# A minibinder on the strand edge of UreF

The surface covered here is a short exposed strand, with its flanking loops and helices, on the urease accessory protein UreF from Photobacterium. An 86-residue minibinder lays its fourth strand alongside that strand and rests its second helix nearby. Every structure is computed, and every outcome reflects predicted interface quality rather than measured affinity.

Target sequence: MKIVKNNLYHLLQLCQFSDSAIPIGSFAFSNGLESAIQLNVVTDEVSLKHFILVALKQSSYLDGVYVNHAYRQAKRADLDGLLALDKSYNSKRVGKELQLMSSRIGNKLASLFLHMHDSMLLRDYLALAKKQGVAVSHPIVHGIIFNELALSEQEAFAIYQYGSASMILSAAVRLMRIDHYQTQRVLFEVNQTVDGYYDKVKSMDTIETHSFAPVFDCLISHHVDAHVRMFMN

Starting binder: MAEQIKEAVKSGENFREVRKLNENIDVVVEAKVDAEEDAVSISALFEFPDGSTLPLFSFHMRKDSPRLPKVATFTEAAVEELERKF

Predicted complex (target, then binder):
Amino acid sequence: MKIVKNNLYHLLQLCQFSDSAIPIGSFAFSNGLESAIQLNVVTDEVSLKHFILVALKQSSYLDGVYVNHAYRQAKRADLDGLLALDKSYNSKRVGKELQLMSSRIGNKLASLFLHMHDSMLLRDYLALAKKQGVAVSHPIVHGIIFNELALSEQEAFAIYQYGSASMILSAAVRLMRIDHYQTQRVLFEVNQTVDGYYDKVKSMDTIETHSFAPVFDCLISHHVDAHVRMFMN
Amino acid sequence: MAEQIKEAVKSGENFREVRKLNENIDVVVEAKVDAEEDAVSISALFEFPDGSTLPLFSFHMRKDSPRLPKVATFTEAAVEELERKF
């Protein structure tokens, strides 16, 4: 047993790693929202909620699958398996900006955790990845950490999605006319989808995956109105 | 475009096409074949004049996946719709 656990400590660890596990603040997730605002895809609370729902779906079917598999490989202490997951994940990232962001978050999260806890597994993985020239990513590090803390795979998945939604909402307060009451309403509503996505992805492998950017889904989904003409007419 | 993607994947060759949507936005479509893993990825992104990019979608599947023709057709339809919008 790596950590002695009880119900209150378990709860406090979930709280700690829901917010403080992403110390970089407003980064590339906010950039996706910024583009969506500039393209008039996101203009109010309703369109913001839609953007976040799509982002959570995208994250669940890609990052979430990798979180689950990293958790399982960490449980087996399979360093080569973890390395293969990072190689696979990095090969599936479209665009250098998102790839760089995931690596920055992954490295910062790993450093933060090693300051708090002496994890031989995480240290050995980071050394292996560095030796092999493989970029360490956010979902793989997140999965390792949750296993090392003896938190559950379901909790790892859910906290990952919570962090994604929270980050977008934090950026929304800075980038558009929306207040904290509106962001809390959106968060309350979108959190309801996470359990269903976990059920869909828990049995998925990493071979067949797909990803849709929230801005793309919003652009296509708005064609029914036949009036998205600010840039086209 | 859909037929070109399907032909490239069948031949084990990569596909890349750039469509100019307006003076400020290009859409880049790629299909990449990984012969060692018998896999293919199909993806699209916006590219802006400053060289920055915004990913739109990606699919990863086996080279012989029955979904490949549908994904190729979807990709073509998506680009055509983006051309109409921009």

Each mutant is built on, and compared with, the best design so far, called the reference. Target residues are marked as such; all others belong to the binder.

## The paired strand and its surroundings

What does S43F+K70E do to the starting design?

Neither S43, on strand 3, nor K70, on helix 2, has a steady target contact. The mutant scores far above the start and becomes the reference. F43 now lies against target V94, while E70 and the existing F74 both reach target F231. Added nonpolar contact probably helps, though the credit belongs to the pair.

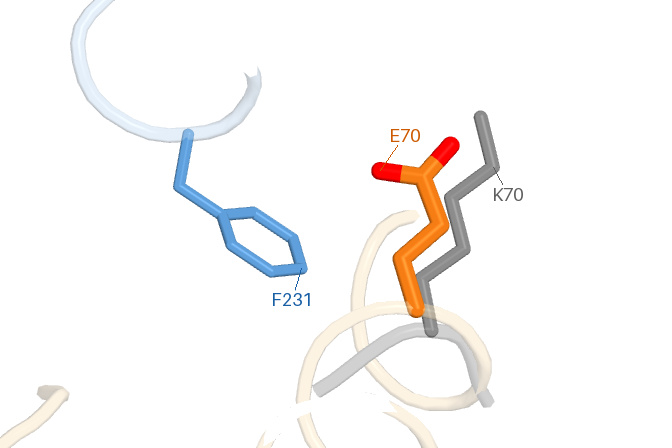
K70E beside target F231, with the old side chain gray, the new one orange and target residues blue. These views use one predicted model apiece and draw its polar contacts as dashes; the discussion ignores those that don't recur across predictions.

How does strand 4 respond to F57Y+S58Y?

F57 rests against target F212 and F216, and S58 makes a backbone hydrogen bond with target S211. Predicted binding is weaker, so the reference stays. Those contacts persist, Y58 adds target K92 and V94, and R67 forms a salt bridge with target E208. The contacts do not explain the decline, though a hydroxyl at 57 may be awkward among nonpolar rings.

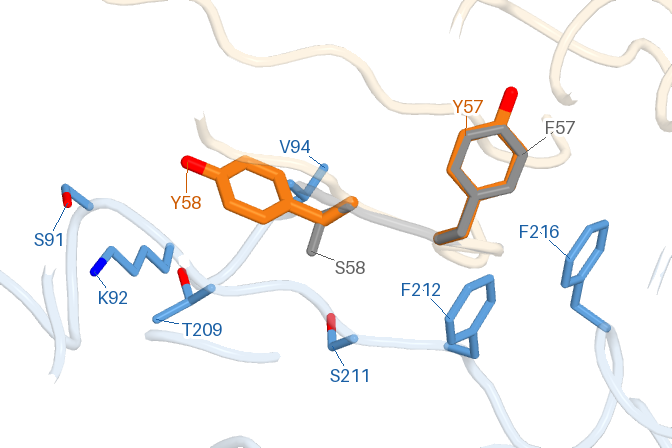
F57Y+S58Y with target K92, V94, S211, F212 and F216.

What comes of F46Q+L54D+A78L?

F46 on strand 3 touches target L219, L54 on strand 4 touches target S35 and V215, and A78 on helix 2 touches target F216. The mutant scores far below the reference and is discarded. The binder can no longer be placed reliably, so individual contacts cannot be read. Making two nonpolar residues polar while enlarging a small one offers several possible causes.

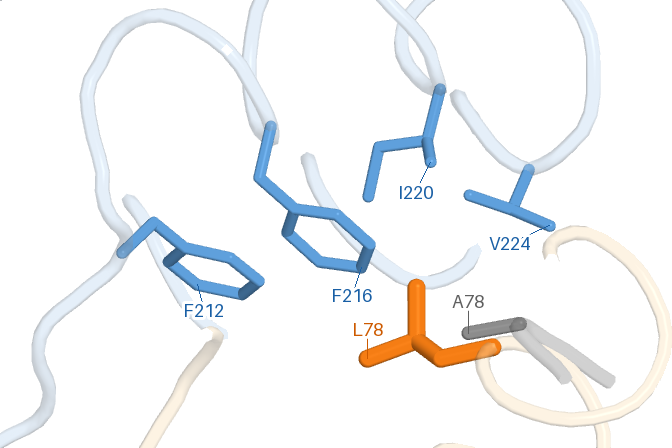
A78L with target F212, F216, I220 and V224.

## Helix 2 and strand 4

What is the effect of K85T?

K85, near the end of helix 2, hydrogen-bonds to the backbone of target L219. The swap is predicted to impair binding and is dropped. T85 touches target H223 instead, and T73 picks up target H227. Threonine is probably too short to replace lysine's reach toward target L219.

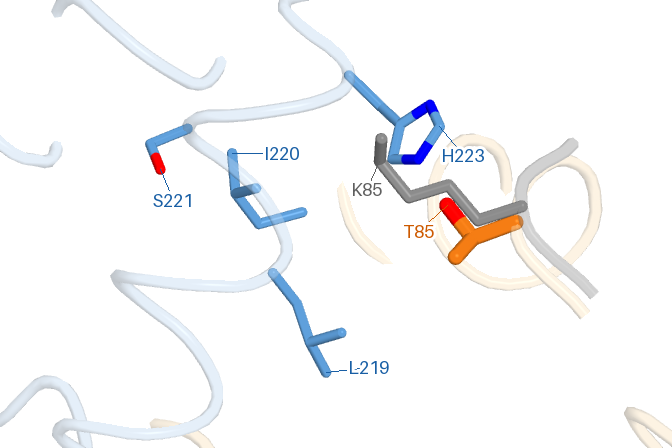
K85T with target L219, I220, S221 and H223.

How does P55R+F59Y+M61V compare?

Along strand 4, P55 meets target V94 and L98, F59 meets target H210, F212 and F231, and M61 meets target E208. Predicted binding is reduced, leaving the reference in place. All three positions keep their partners, but F74 loses target F231. R55 hydrogen-bonds to target S211 while bringing its positive charge close to target R93. That repulsion is a plausible cost, although no swap is tested alone.

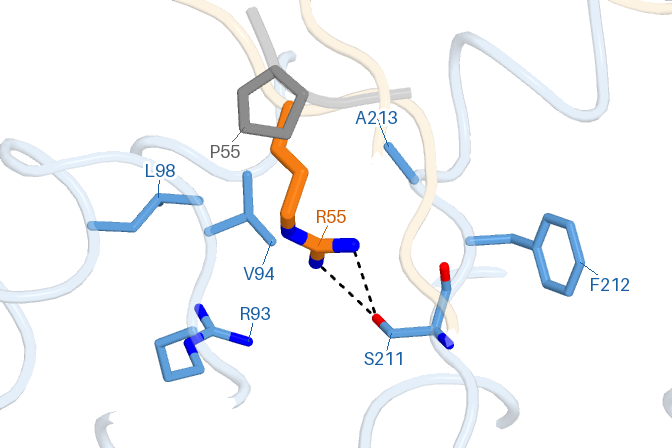
P55R with target R93, V94, L98 and S211.

What happens with L56V+A77P?

L56 forms a backbone hydrogen bond with target A213 and leans on target F216, while A77 in helix 2 has no lasting contact. This mutant scores below the reference and is set aside. V56 keeps both interactions and P77 makes none, but F46 loses target L219 and L54 loses target V215. A proline within the helix, or the shorter valine, may shift how the binder sits.

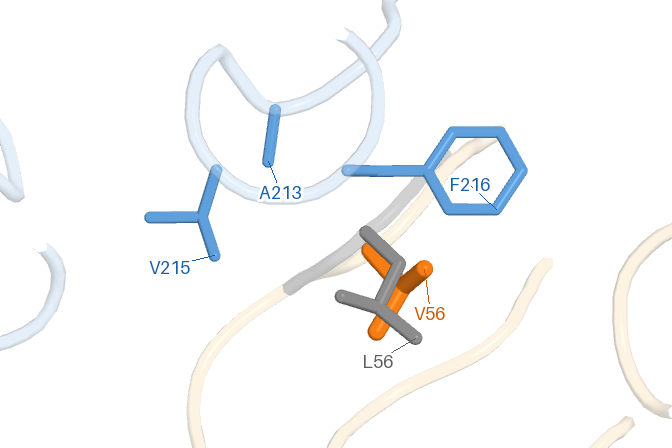
L56V with target A213, V215 and F216.

## Strand 3 and the rim of the interface

Where does D38G+L45F+A77E lead?

D38 and A77 have no steady partner on the target, and L45 on strand 3 only grazes target V94. Predicted binding is much stronger, and all three swaps are carried forward. F45 settles against target V94, E77 hydrogen-bonds to target H227, and G38 stays out of contact. F43 also gains target K92. Fuller cover of the loop holding target V94 may contribute, as may the new hydrogen bond.

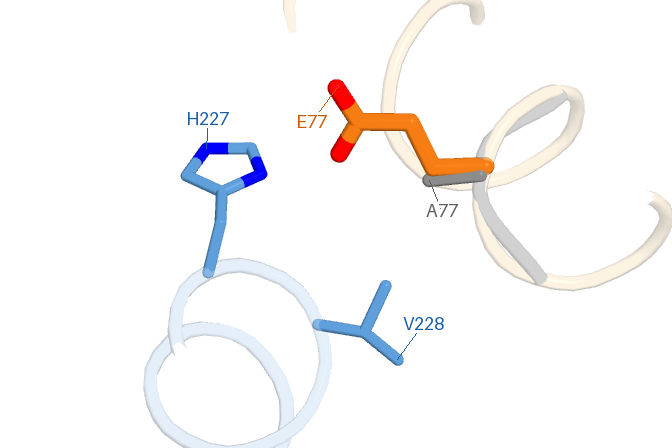
A77E with target H227 and V228.

What does A39H change?

A39, on strand 3, makes no steady contact with the target. The swap is predicted to improve binding and joins the reference. H39 reaches target I207 and M61 regains a contact with target E208, although K85 loses its hydrogen bond. The larger ring probably extends the interface onto a loop that alanine cannot reach.

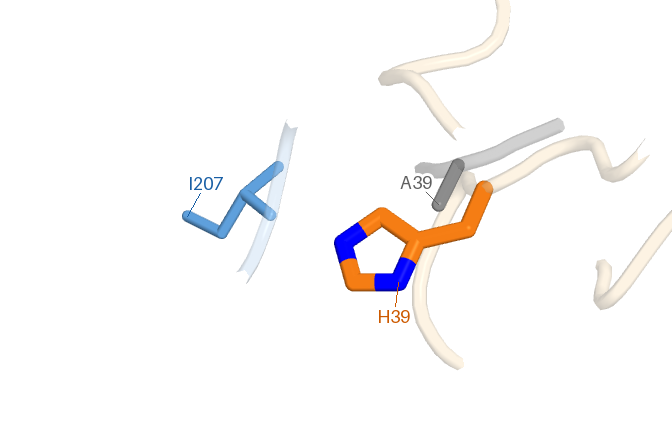
A39H beside target I207.

How does F45R+E81D fare?

F45 covers target V94, while E81 on helix 2 touches target I220 and the like-charged target D225. Predicted binding is greatly reduced, and the reference stands. R45 only brushes target V94, and D81 loses target I220 while staying near the negative charge. Both swaps give up nonpolar contact, so either could be responsible.

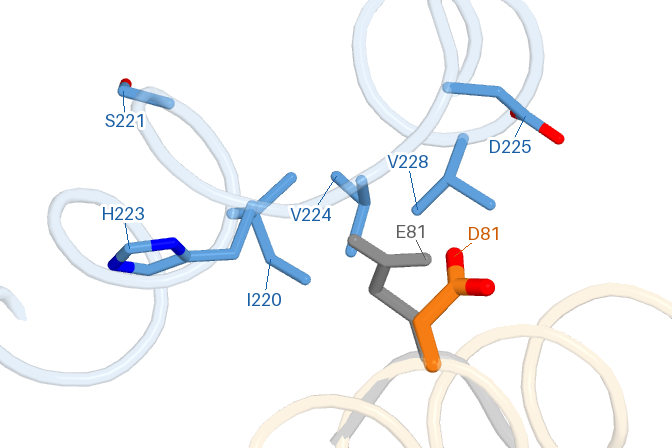
E81D with target I220, H223 and D225.

## Around target F216

What does A78L do by itself?

A78 sits on the face of helix 2 that meets target F216. The swap is predicted to be severely damaging and is not kept. L78 still touches that ring, but F74 loses target F216 and M232, and L82 loses target L219. Leucine probably wedges the helix away from the surface, which may also have contributed to the result for F46Q+L54D+A78L.

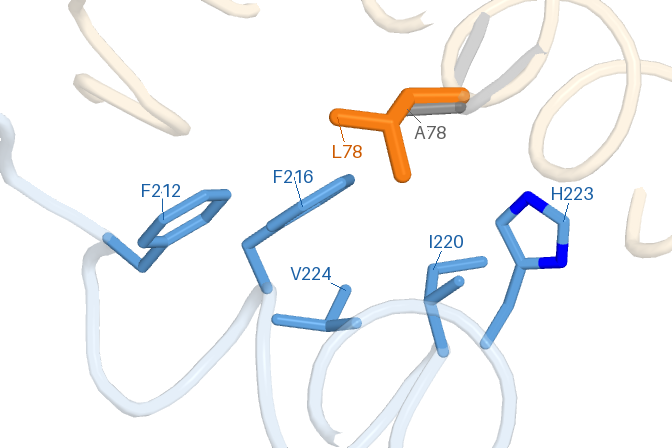
A78L with target F212, F216 and I220.

What follows from L56M+F74L?

L56 touches target F216 and pairs with the backbone of target A213, while F74 nestles among target F212, F216, V228, F231 and M232. The mutant scores far below the reference, which is retained. M56 preserves leucine's contacts, but L74 keeps only a glancing touch on target F231, and E70, L82 and F86 lose contacts too. The missing ring is the likelier cause, though the swaps are not separated.

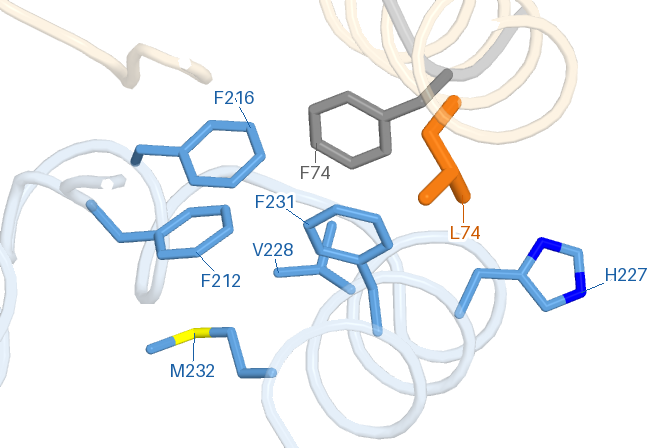
F74L with target F212, F216, V228, F231 and M232.

## Near target V94 and S35

What is the result of T53I?

T53, on strand 4, has no consistent target contact. Predicted binding is essentially unchanged, so threonine stays. I53 does reach target V94, but with F43, F45 and P55 already around that valine, another neighbour may add little.

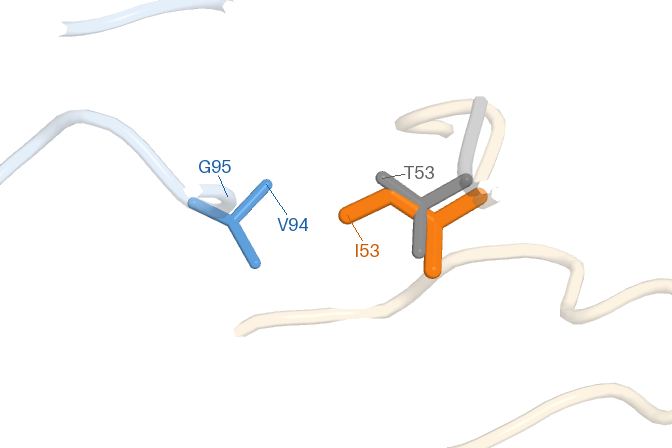
T53I with target V94 and G95.

How does P55E+F59I turn out?

P55 lies against target V94 and L98, and F59 against target H210, F212 and F231. The pair is predicted to be advantageous and enters the reference. E55 keeps target V94, forms a salt bridge with target R93, and hydrogen-bonds to target Q58 and S211. I59 keeps target F212 and F231. Set beside the earlier arginine mutant, this suggests that position 55 suits a negative charge, although both swaps at 55 come with other changes.

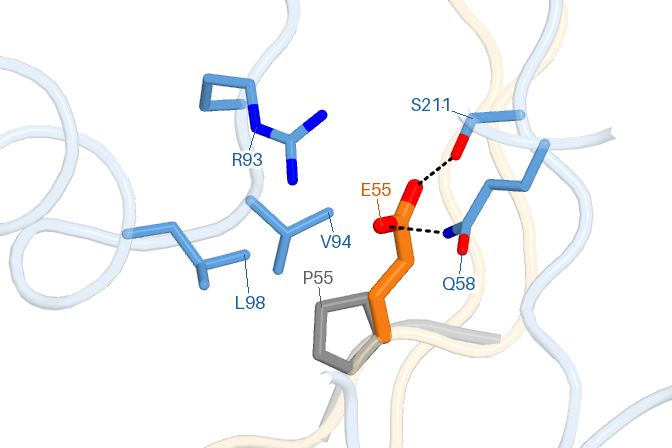
P55E with target Q58, R93, V94 and S211.

What does L54F bring?

L54 fits against target S35 and V215. Predicted binding is much weaker, and leucine is retained. F54 touches target G32 in place of both partners, while E55 loses its bond to target Q58 and F86 loses target L219. The ring seems too bulky for the space leucine occupies.

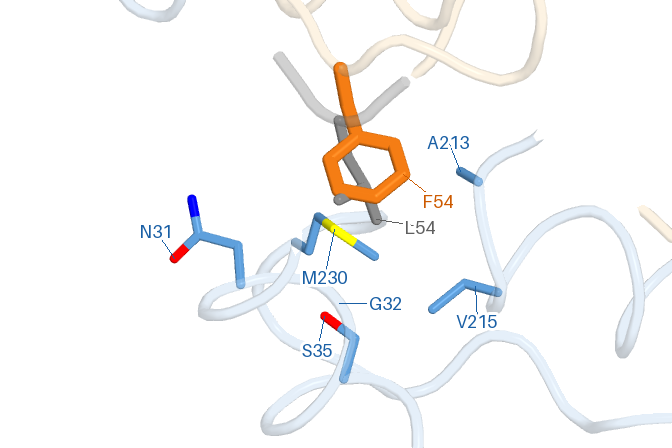
L54F with target G32, S35 and V215.

How does the interface respond to F43I?

F43 spans target K92 and V94. The swap is predicted to impair binding severely, so phenylalanine stays. I43 holds only target V94, and E55 again loses target Q58. Being nonpolar is apparently not enough here: a broad ring can probably cover both the valine and the lysine in a way isoleucine cannot.

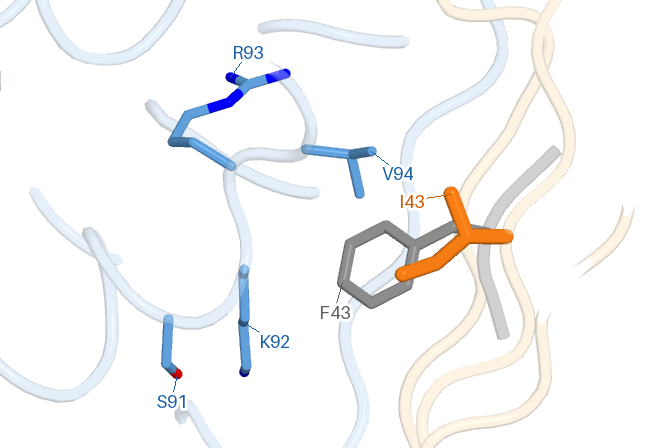
F43I with target K92, R93 and V94.

## What the UreF surface asks of a binder

The best design carries D38G+A39H+S43F+L45F+P55E+F59I+K70E+A77E. It scores far above the start, and its interface is predicted with confidence.

Its sequence: MAEQIKEAVKSGENFREVRKLNENIDVVVEAKVDAEEGHVSIFAFFEFPDGSTLELFSIHMRKDSPRLPEVATFTEEAVEELERKF

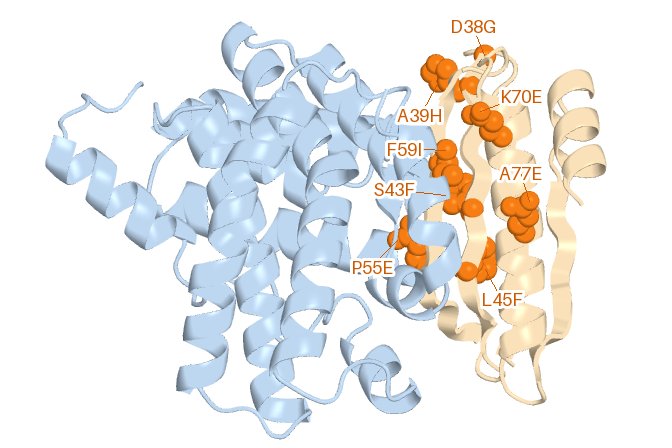
The whole final complex, with the target pale blue, the binder pale orange and side chains that differ from the start as orange spheres.

The predictions favor a paired strand with nonpolar side chains on both sides. The backbones of L56, S58 and H60 bond to target A213, S211 and T209. On one side, F43 and F45 cover target V94, with the clearest evidence for a ring at 43. On the other, F57, I59 and F74 meet target F212, and F46, L82, K85 and F86 gather around target L219.

Size appears to matter: the models prefer a small alanine at 78 against target F216, leucine at 54 against target V215, and lysine over threonine at 85. At the rim they favor histidine at 39 beside target I207 and, more tentatively, glutamate at 55 facing target R93.

The predictions argue against extra bulk at 54 or 78 and against losing the ring at 43. On the evidence of combined swaps only, they also discourage shrinking F74, placing arginine at 45 or 55, and putting proline inside helix 2.